# Tuning a minibinder against a YbaK-family protein

The target is a YbaK/aminoacyl-tRNA synthetase-associated domain-containing protein from Pseudomonadota, and the binder has 63 residues. All structures and binding outcomes here are predicted by computer, and none has been measured.

Target sequence: MDIMARLADWHITPPLIEHPPLHSCDDADRLLVDRPGTRLKNLFLRDNYGRKHALLLTPPNKQVDLKALSRQQGWSRLGFASAERLDRYLGVAPGHVSVLALVNDAQQQVELWLDEDLQDGDNFHCHPLRNTATVLLSRADLQRFTEQTGHTPVWLPVPSF

Starting binder: MTIAELVKKYYGKDVKSIKEGYKNGKKYRAIYDENGKLIFVEIFDDDDDYAYFYFSEEEFEKR

Computed backbone of the complex, before any changes:
């Protein structure tokens, strides 16, 4: 499925920026620093048993305390998911993780967690399932997207170091 | 799905080699394309089922 075509079917037509592959927030700073909007870090997390998964969106500079987050959410120890789990649950490779990957989670097996520090953000920088482009997804469009995919966002304080 | 099949699917590249080892006590695999360029390093934390990634030789070497 072409993600931009799917978004258009849902009346979501965000600006799209093509660029060379971006692998880190530092790469994004070099290439996108003059663009408006809110940059994101996408963290695909699993519990210790590998039975529960969450996609956590945070500000890019936040150093997340996963142990504290586990206790806060009542989950067993959180960690980052492997390449195989990224493919299985989100249909993306390492380096391609985006909130837009929730389009691939038809059974809502992944919880969506939004850092409360993003509450005033808008025009979120999201990869359209490839690391050679970025869309500027408005807050209203993010809400429409998650409604269409069936992922009720959980806004939460994200503990940090 | 094998890691080579995953790389072909998402990056459109053939895997020429996979280098495995340990760095700072953690298992890793580094995946290289047909031109010998690094695609990513997957580093396994704790139980081989947790992973994190580097996307350049420079970043991995700084560890």
């Amino acid at each position: 499925m072409d993600i931009m075509a799917r978004l258009a079917d849902w009346h979501i037509t965000p600006p799209l920026i093509e660029h060379p592959p971006l692998h880190s927030c530092d790469d994004a700073d070099r290439l996108l620093v003059d663009r408006p909007g809110t940059r994101l870090k996408n963290l695909f997390l699993r519990d210790n048993y590998g039975r529960k998964h969450a996609l956590l969106l945070t500000p890019p500079n936040k150093q997340v305390d996963l142990k504290a987050l586990s206790r806060q959410q009542g989950w067993s120890r959180l960690g980052f998911a492997s390449a195989e789990r990224l493919d299985r649950y989100l249909g993306v490779a390492p380096g391609h993780v985006s909130v837009l990957a929730l389009v691939n989670d038809a059974q809502q097996q992944v919880e969506l967690w939004l850092d409360e520090d993003l509450q005033d953000g808008d025009n979120f920088h999201c990869h359209p399932l490839r690391n050679t482009a970025t869309v500027l997804l408005s807050r209203a469009d993010l809400q429409r997207f998650t409604e269409q995919t069936g992922h009720t966002p959980v806004w939460l304080p994200v503990p940090s170091f | 799905m094998t890691i080579a099949e995953l790389v072909k699917k998402y990056y459109g590249k053939d895997v020429k080699s996979i280098k495995e080892g340990y760095k700072n006590g953690k298992k890793y695999r580094a995946i290289y394309d047909e031109n010998g360029k690094l695609i990513f390093v997957e580093i396994f934390d704790d139980d081989d089922d947790y992973a994190y990634f580097y996307f350049s030789e420079e970043e991995f070497e700084k560890r």

The binder lays its first helix across the target's A83, D87 and the loop from G91 to H96. Its fourth strand pairs with the target backbone at F80, and the acidic loop just before that strand faces the target's R46, R77 and R85. Farther along the binder, F55 rests on the target's H23, P94 and G95. Each mutant is compared with the parent, meaning the best design so far.

## 1. K9A

Predicted affinity falls sharply with K9A. In the parent, this lysine on the first helix forms a salt bridge with the target's D87. Alanine has neither the charge nor the reach to do so, and the mutant finds no reliable binding position, which suggests that the ion pair helps anchor the helix. K9 stays.

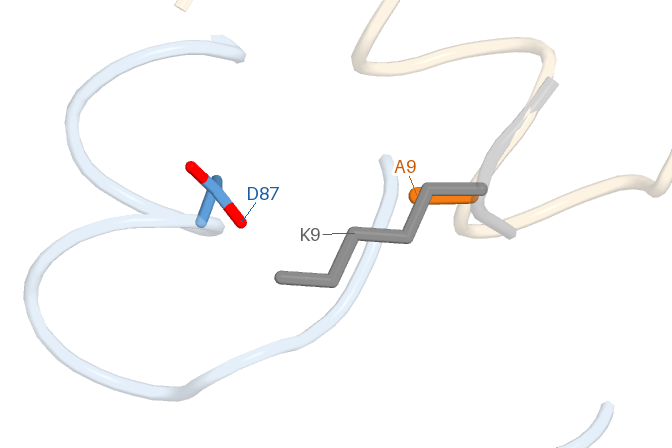
K9A beside the target's D87, with the old side chain gray, the new one orange and target residues blue. These views use one predicted model apiece and draw its polar contacts as dashes; the text follows the consensus of the predictions, so the two can differ.

## 2. Y11F/F40Y/F53Y

Y11F/F40Y/F53Y is predicted to impair binding. Without its hydroxyl, binder residue 11 loses a hydrogen bond to the backbone of the target's P94 and also leaves H96. Y40 no longer packs against that proline. Y53 gains a hydrogen bond to the target's A83 backbone, but the binder's E42 loses its own bond there. The substitutions cannot be judged separately here, and all are dropped.

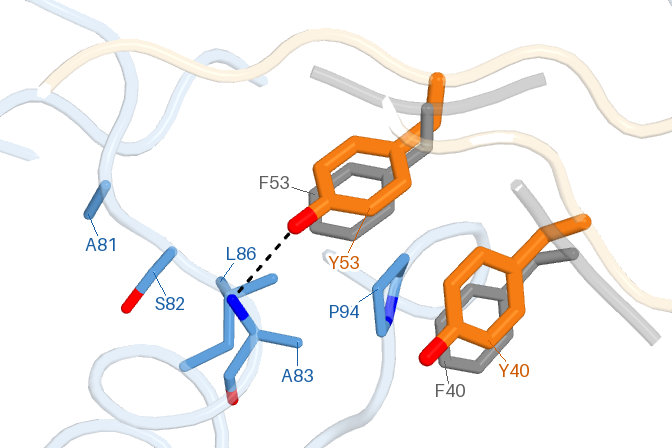
F53Y and F40Y near the target's S82, A83, L86 and P94.

## 3. Y52R

Y52R is predicted to strengthen binding. The tyrosine, on the fourth strand, had no lasting contact with the target. Arginine hydrogen-bonds to the backbone of the target's F80 and lies against F80 and S82. These gains apparently outweigh its closeness to the positively charged target R46 and the loosening of contacts made by the binder's D49 and Y50. This mutant becomes the parent.

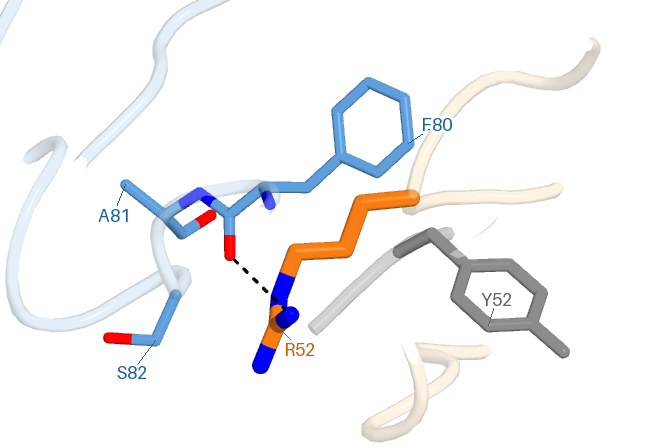
Y52R with the target's F80, A81 and S82.

## 4. L6F/Y11F/F55Y

L6F/Y11F/F55Y is predicted to be very damaging. In the parent, L6 sits on the target's A83, Y11 bonds to its P94 backbone, and F55 covers its H23, P94 and G95. The mutant cannot be placed with confidence. Added bulk at 6, the missing hydroxyl at 11 or the extra one at 55 could each contribute, and none is kept.

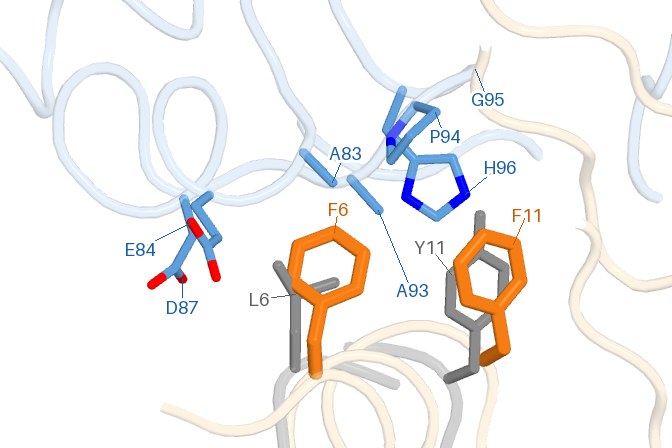
L6F and Y11F near the target's A83, D87, A93, P94 and H96.

## 5. E34L

Predicted affinity rises with E34L. Neither glutamate nor leucine at this loop position makes steady contact with the target. Elsewhere, the binder's L6 gains packing against the target's D87, but the contacts offer no direct explanation for the improvement. L34 is carried forward.

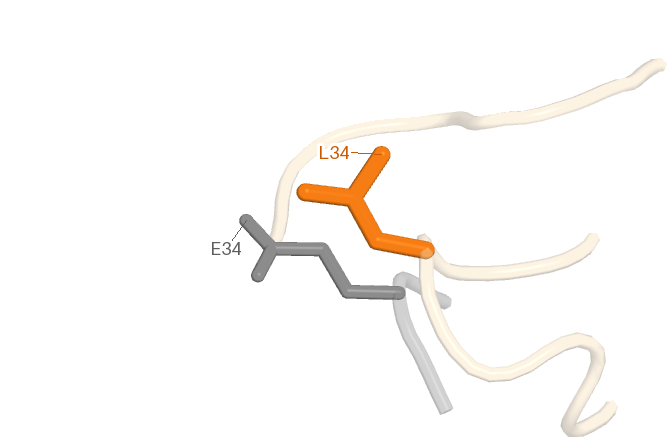
E34L, with no target residue near enough to draw.

## 6. K9Y/Y50H/F53N

K9Y/Y50H/F53N is predicted to weaken binding greatly, and the binder docks differently. Y9 gives up the salt bridge to the target's D87 and lies instead on its K41, N42 and L43. H50 only grazes the target, while N53 trades hydrophobic packing on the target's A83, L86 and P94 for a backbone hydrogen bond to N48. The lost charge at 9 is a plausible contributor, given K9A. The parent is unchanged.

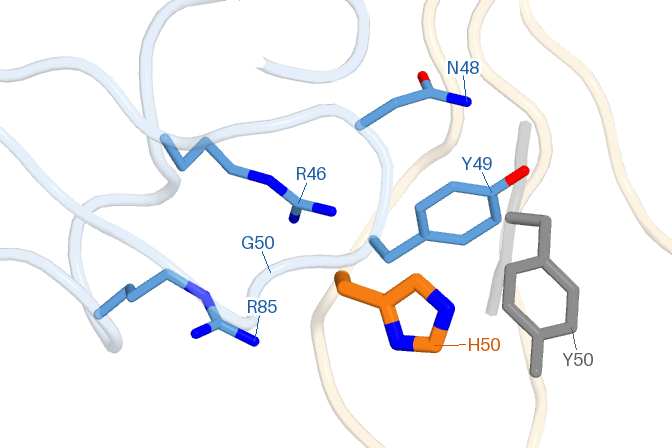
Y50H near the target's R46, N48, Y49 and R85.

## 7. D47P/Y50F/R63Q

D47P/Y50F/R63Q is predicted to improve binding. The binder's D47 only brushed the target's R77, whereas proline packs against target N48. Y50 had moved onto the target's Q63 in the parent, but F50 settles among target R46, D47, N48, R77, L78 and G79. Nearby, the binder's D46 backbone bonds to target R77, and D49 pairs with target R85.

Proline may stiffen this loop while the less polar ring seats it, although the credit cannot be divided here. The binder's terminal residue 63 has no steady contact in either form. All three substitutions enter the parent.

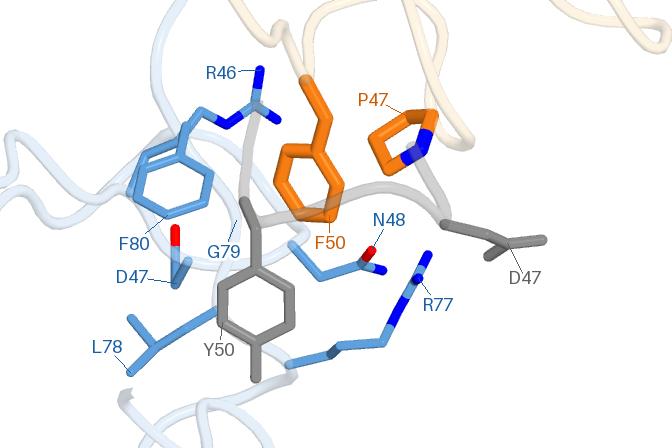
Y50F and D47P with the target's R46, N48, R77, L78 and G79.

## 8. I43V

I43V is predicted to be harmless, with no clear gain. Neither side chain on the third strand holds a contact with the target, and valine keeps the branched, hydrophobic character that suits a strand. The binder's L6 slips off the target's D87 at no evident cost. The parent keeps I43.

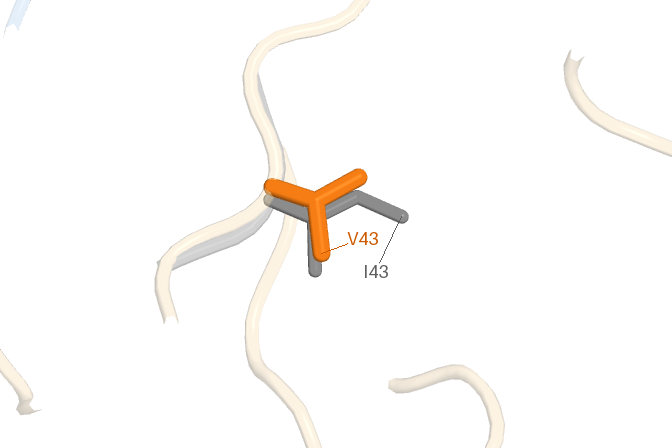
I43V, with no target residue within drawing range.

## 9. E42K

With E42K, predicted affinity drops steeply. E42, on the third strand, hydrogen-bonds to the backbone of the target's A83 but lies near the like-charged target E84, so reversing its charge might seem attractive. Yet the mutant has no convincing bound position. A carboxylate can accept a hydrogen bond from a backbone NH and lysine's side chain cannot, which probably matters more than the repulsion. E42 is retained.

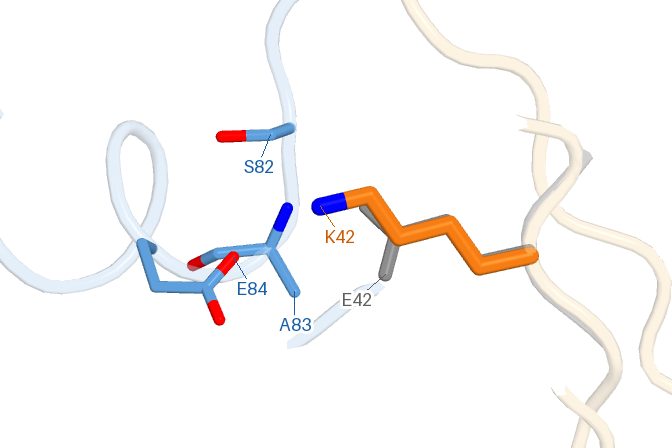
E42K beside the target's S82, A83 and E84.

## 10. I31V/I43V/F53P

I31V/I43V/F53P is predicted to be advantageous. The strand positions 31 and 43 make no steady target contact before or after. F53 spread over the target's S82, A83, L86 and P94, while the compact proline touches only P94. Elsewhere, the binder's L6 reaches target A93 and D45 forms a salt bridge with target R77, though Y10 loses its bond to the target's G91 backbone.

A smaller, rigid residue at 53 may let the binder settle differently. I43V alone was neutral, but neither of the other substitutions is isolated. The mutant takes over as parent.

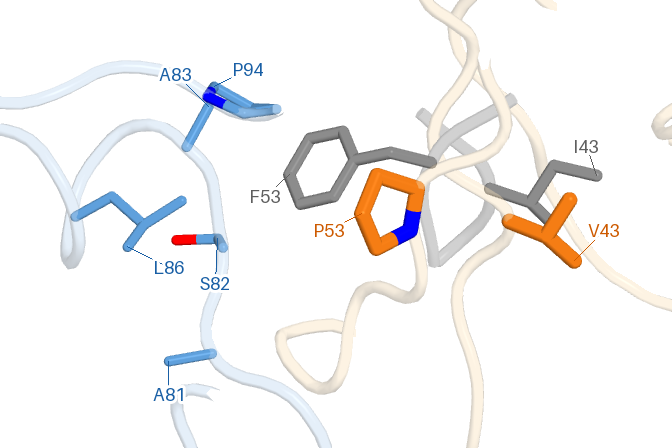
F53P and I43V, with the target's S82, A83, L86 and P94.

## 11. K9R/D46N/F55L

Though conservative, K9R/D46N/F55L is predicted to be strongly harmful. R9 keeps the positive charge but scarcely meets the target's D87. The binder's N46 loses the backbone hydrogen bond to target R77, and the neighboring D45 salt bridge goes too. L55 still covers the target's P94 and G95 but misses H23. Shape seems to count as well as chemical class, though no single loss can be blamed. The mutant is set aside.

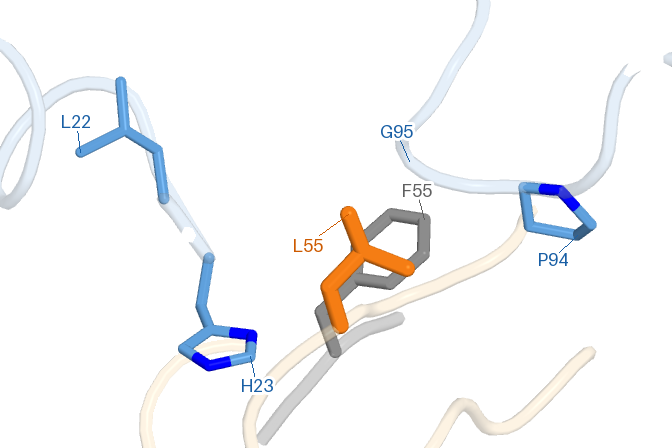
F55L with the target's L22, H23, P94 and G95.

## 12. R52A

R52A is predicted to weaken binding. In this parent, arginine simply packs against the target's F80, and alanine does so too. The differences appear elsewhere: the binder's D45 loses target R77, and P53 leaves target P94. Arginine may therefore help hold the surrounding strand and loop in position. R52 remains.

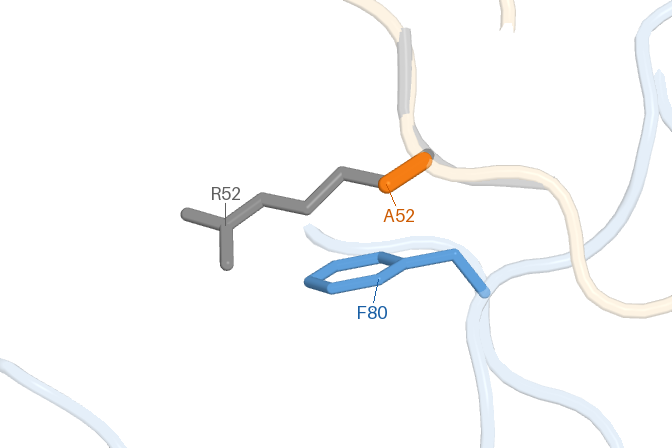
R52A next to the target's F80.

## 13. I3W

I3W is predicted to impair binding severely. I3, early in the first helix, only skims the target's A83 and E84, and tryptophan merely skims E84. The binder's L6 leaves target A93, while Y10 and F40 gain contacts with target G91 and A83, respectively. The large ring may disturb how the helix sits, but these modest shifts do not explain so large a decline. The parent stands.

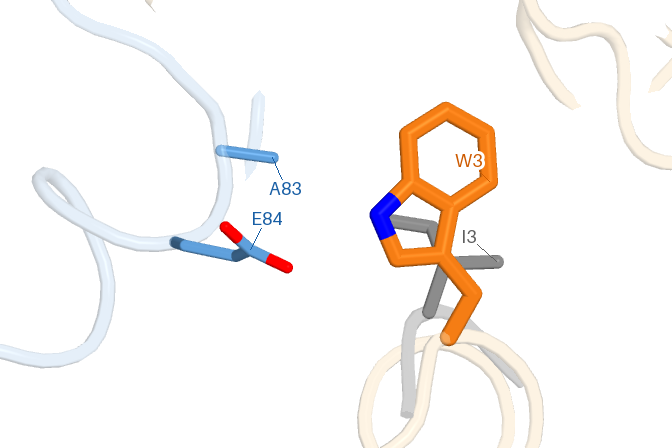
I3W near the target's A83 and E84.

## 14. Y11F

On its own, Y11F causes a large fall in predicted affinity. Phenylalanine still packs on the target's A93 and H96, but it cannot hydrogen-bond to the P94 backbone. The binder's L6 also loses target A93, and new contacts from Y10, F40 and P47 do not compensate. The hydroxyl appears to fix the helix against this target loop, consistent with both earlier mutants containing Y11F. Tyrosine is kept.

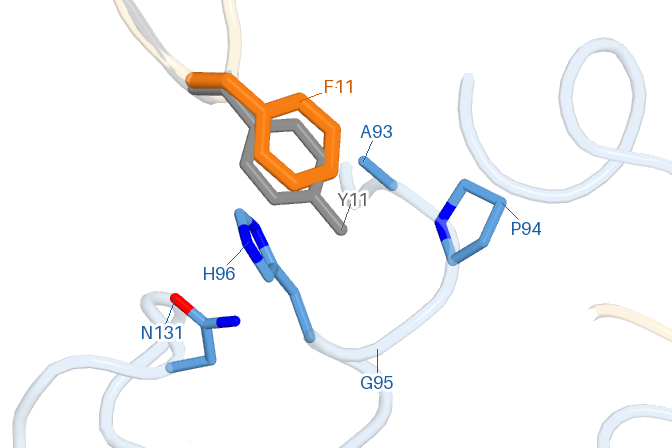
Y11F among the target's A93, P94, G95 and H96.

## 15. K37Q/D49F/F50T

K37Q/D49F/F50T is predicted to be highly damaging. Binder loop residue 37 has no steady target contact either way. F49 still lies on the target's R46 and bonds to it through the backbone, but the aspartate's salt bridges to R46 and R85 are gone. T50 reaches only target G79 and F80, leaving most of the ring's former site empty. Lost charge and lost packing may both matter, and the parent is retained.

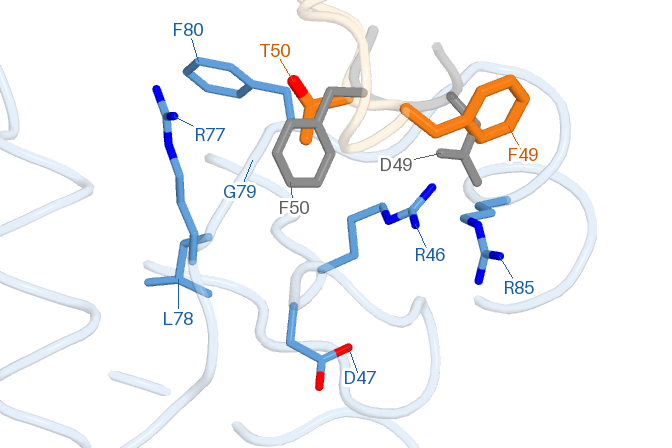
F50T and D49F with the target's R46, G79, F80 and R85.

## 16. F55V

Predicted affinity falls a long way with F55V. The phenylalanine in this loop spans the target's H23, P94 and G95, whereas the short valine holds none of them. The binder shifts, picking up some contacts elsewhere but losing the grip of D45 and D46 on the target's R77. The ring probably steadies the whole interface from this edge, so F55 stays.

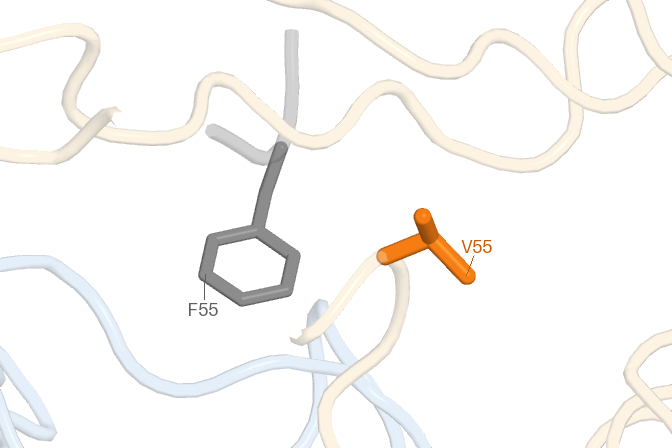
F55V, with no target residue close enough to show.

## 17. E42W/F50L/R52K

E42W/F50L/R52K is predicted to weaken binding drastically. The parent uses E42 to bond to the target's A83 backbone, F50 to fill the site between target R46 and G79, and R52 to lie on target F80. The mutant yields no dependable complex. Tryptophan, like lysine, lacks the glutamate's hydrogen-bond acceptor, but the other substitutions may share the blame. None is adopted.

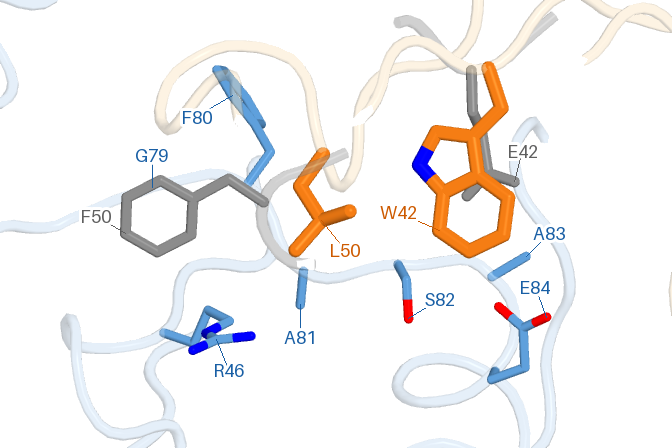
F50L and E42W near the target's R46, G79, F80, A83 and E84.

## 18. P47D

Restoring the original aspartate with P47D is predicted to be harmful. The binder's proline only lightly touches the target's R46, N48 and R77, and aspartate makes no steady contact despite the nearby arginines. The binder's D46 also loses its backbone bond to target R77. This supports the idea that proline helps by shaping the loop, and it is kept.

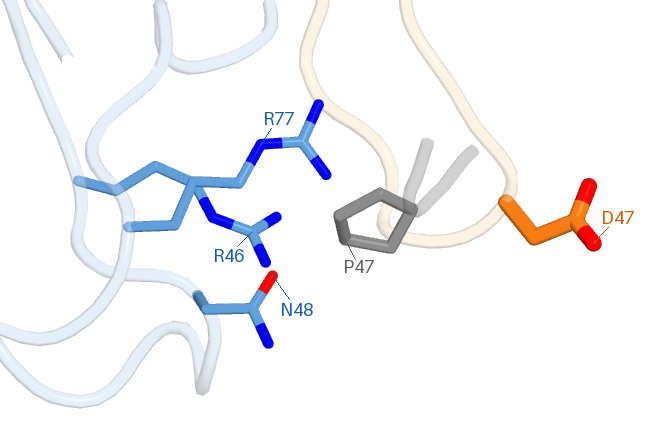
P47D near the target's R46, N48 and R77.

## 19. R29Q

R29Q lowers predicted affinity. R29, on the second strand, forms a salt bridge with the target's E84, and neutral glutamine makes no lasting contact in its place. The binder's D45 also loses target R77. Although E42 no longer sits close to target E84, that relief apparently does not make up for the lost ion pairs. The parent keeps R29.

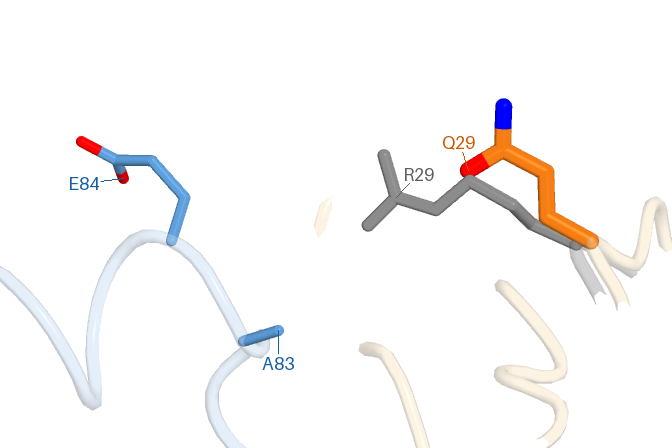
R29Q with the target's A83 and E84.

## The resulting design

The best design is the mutant from step 10, which carries I31V/E34L/I43V/D47P/Y50F/Y52R/F53P/R63Q relative to the start. It is predicted to bind far better than the starting design, and its interface is modelled with confidence.

Final binder: MTIAELVKKYYGKDVKSIKEGYKNGKKYRAVYDLNGKLIFVEVFDDPDDFARPYFSEEEFEKQ

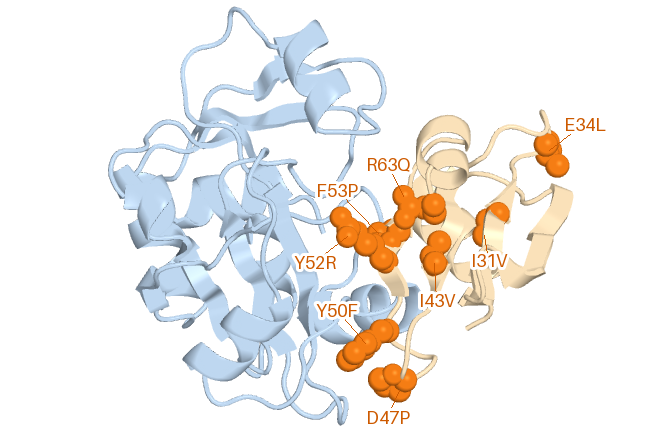
The final complex, with the target pale blue, the binder pale orange and side chains that differ from the start as orange spheres.

## What this target wants

The predictions favor aromatic rings around the target's G91 to H96 loop. Binder position 11 needs a tyrosine, whose hydroxyl reaches the target's P94 backbone, and position 55 does best with a phenylalanine spanning target H23, P94 and G95. The binder's L6, Y10, F40 and P53 complete this surface, although none is tested alone.

On the target's helix, the predictions favor lysine at binder position 9 for D87, arginine at 29 for E84, and glutamate at 42 for the A83 backbone. Opposite the target's R46, R77 and R85, they favor an acidic binder loop with D45, D46 and D49, shaped by proline at 47 and seated by phenylalanine at 50. The support for the aspartates and F50 comes from contacts and combined substitutions. Next to this loop, the binder's A51 pairs with the target's F80 backbone, and arginine is preferred at 52.

The changes to avoid are those predicted to cost the most: removing the charge at binder position 9 or the hydroxyl at 11, shrinking 55, placing tryptophan at 3, and exchanging E42 for lysine, however inviting the nearby negative charge looks.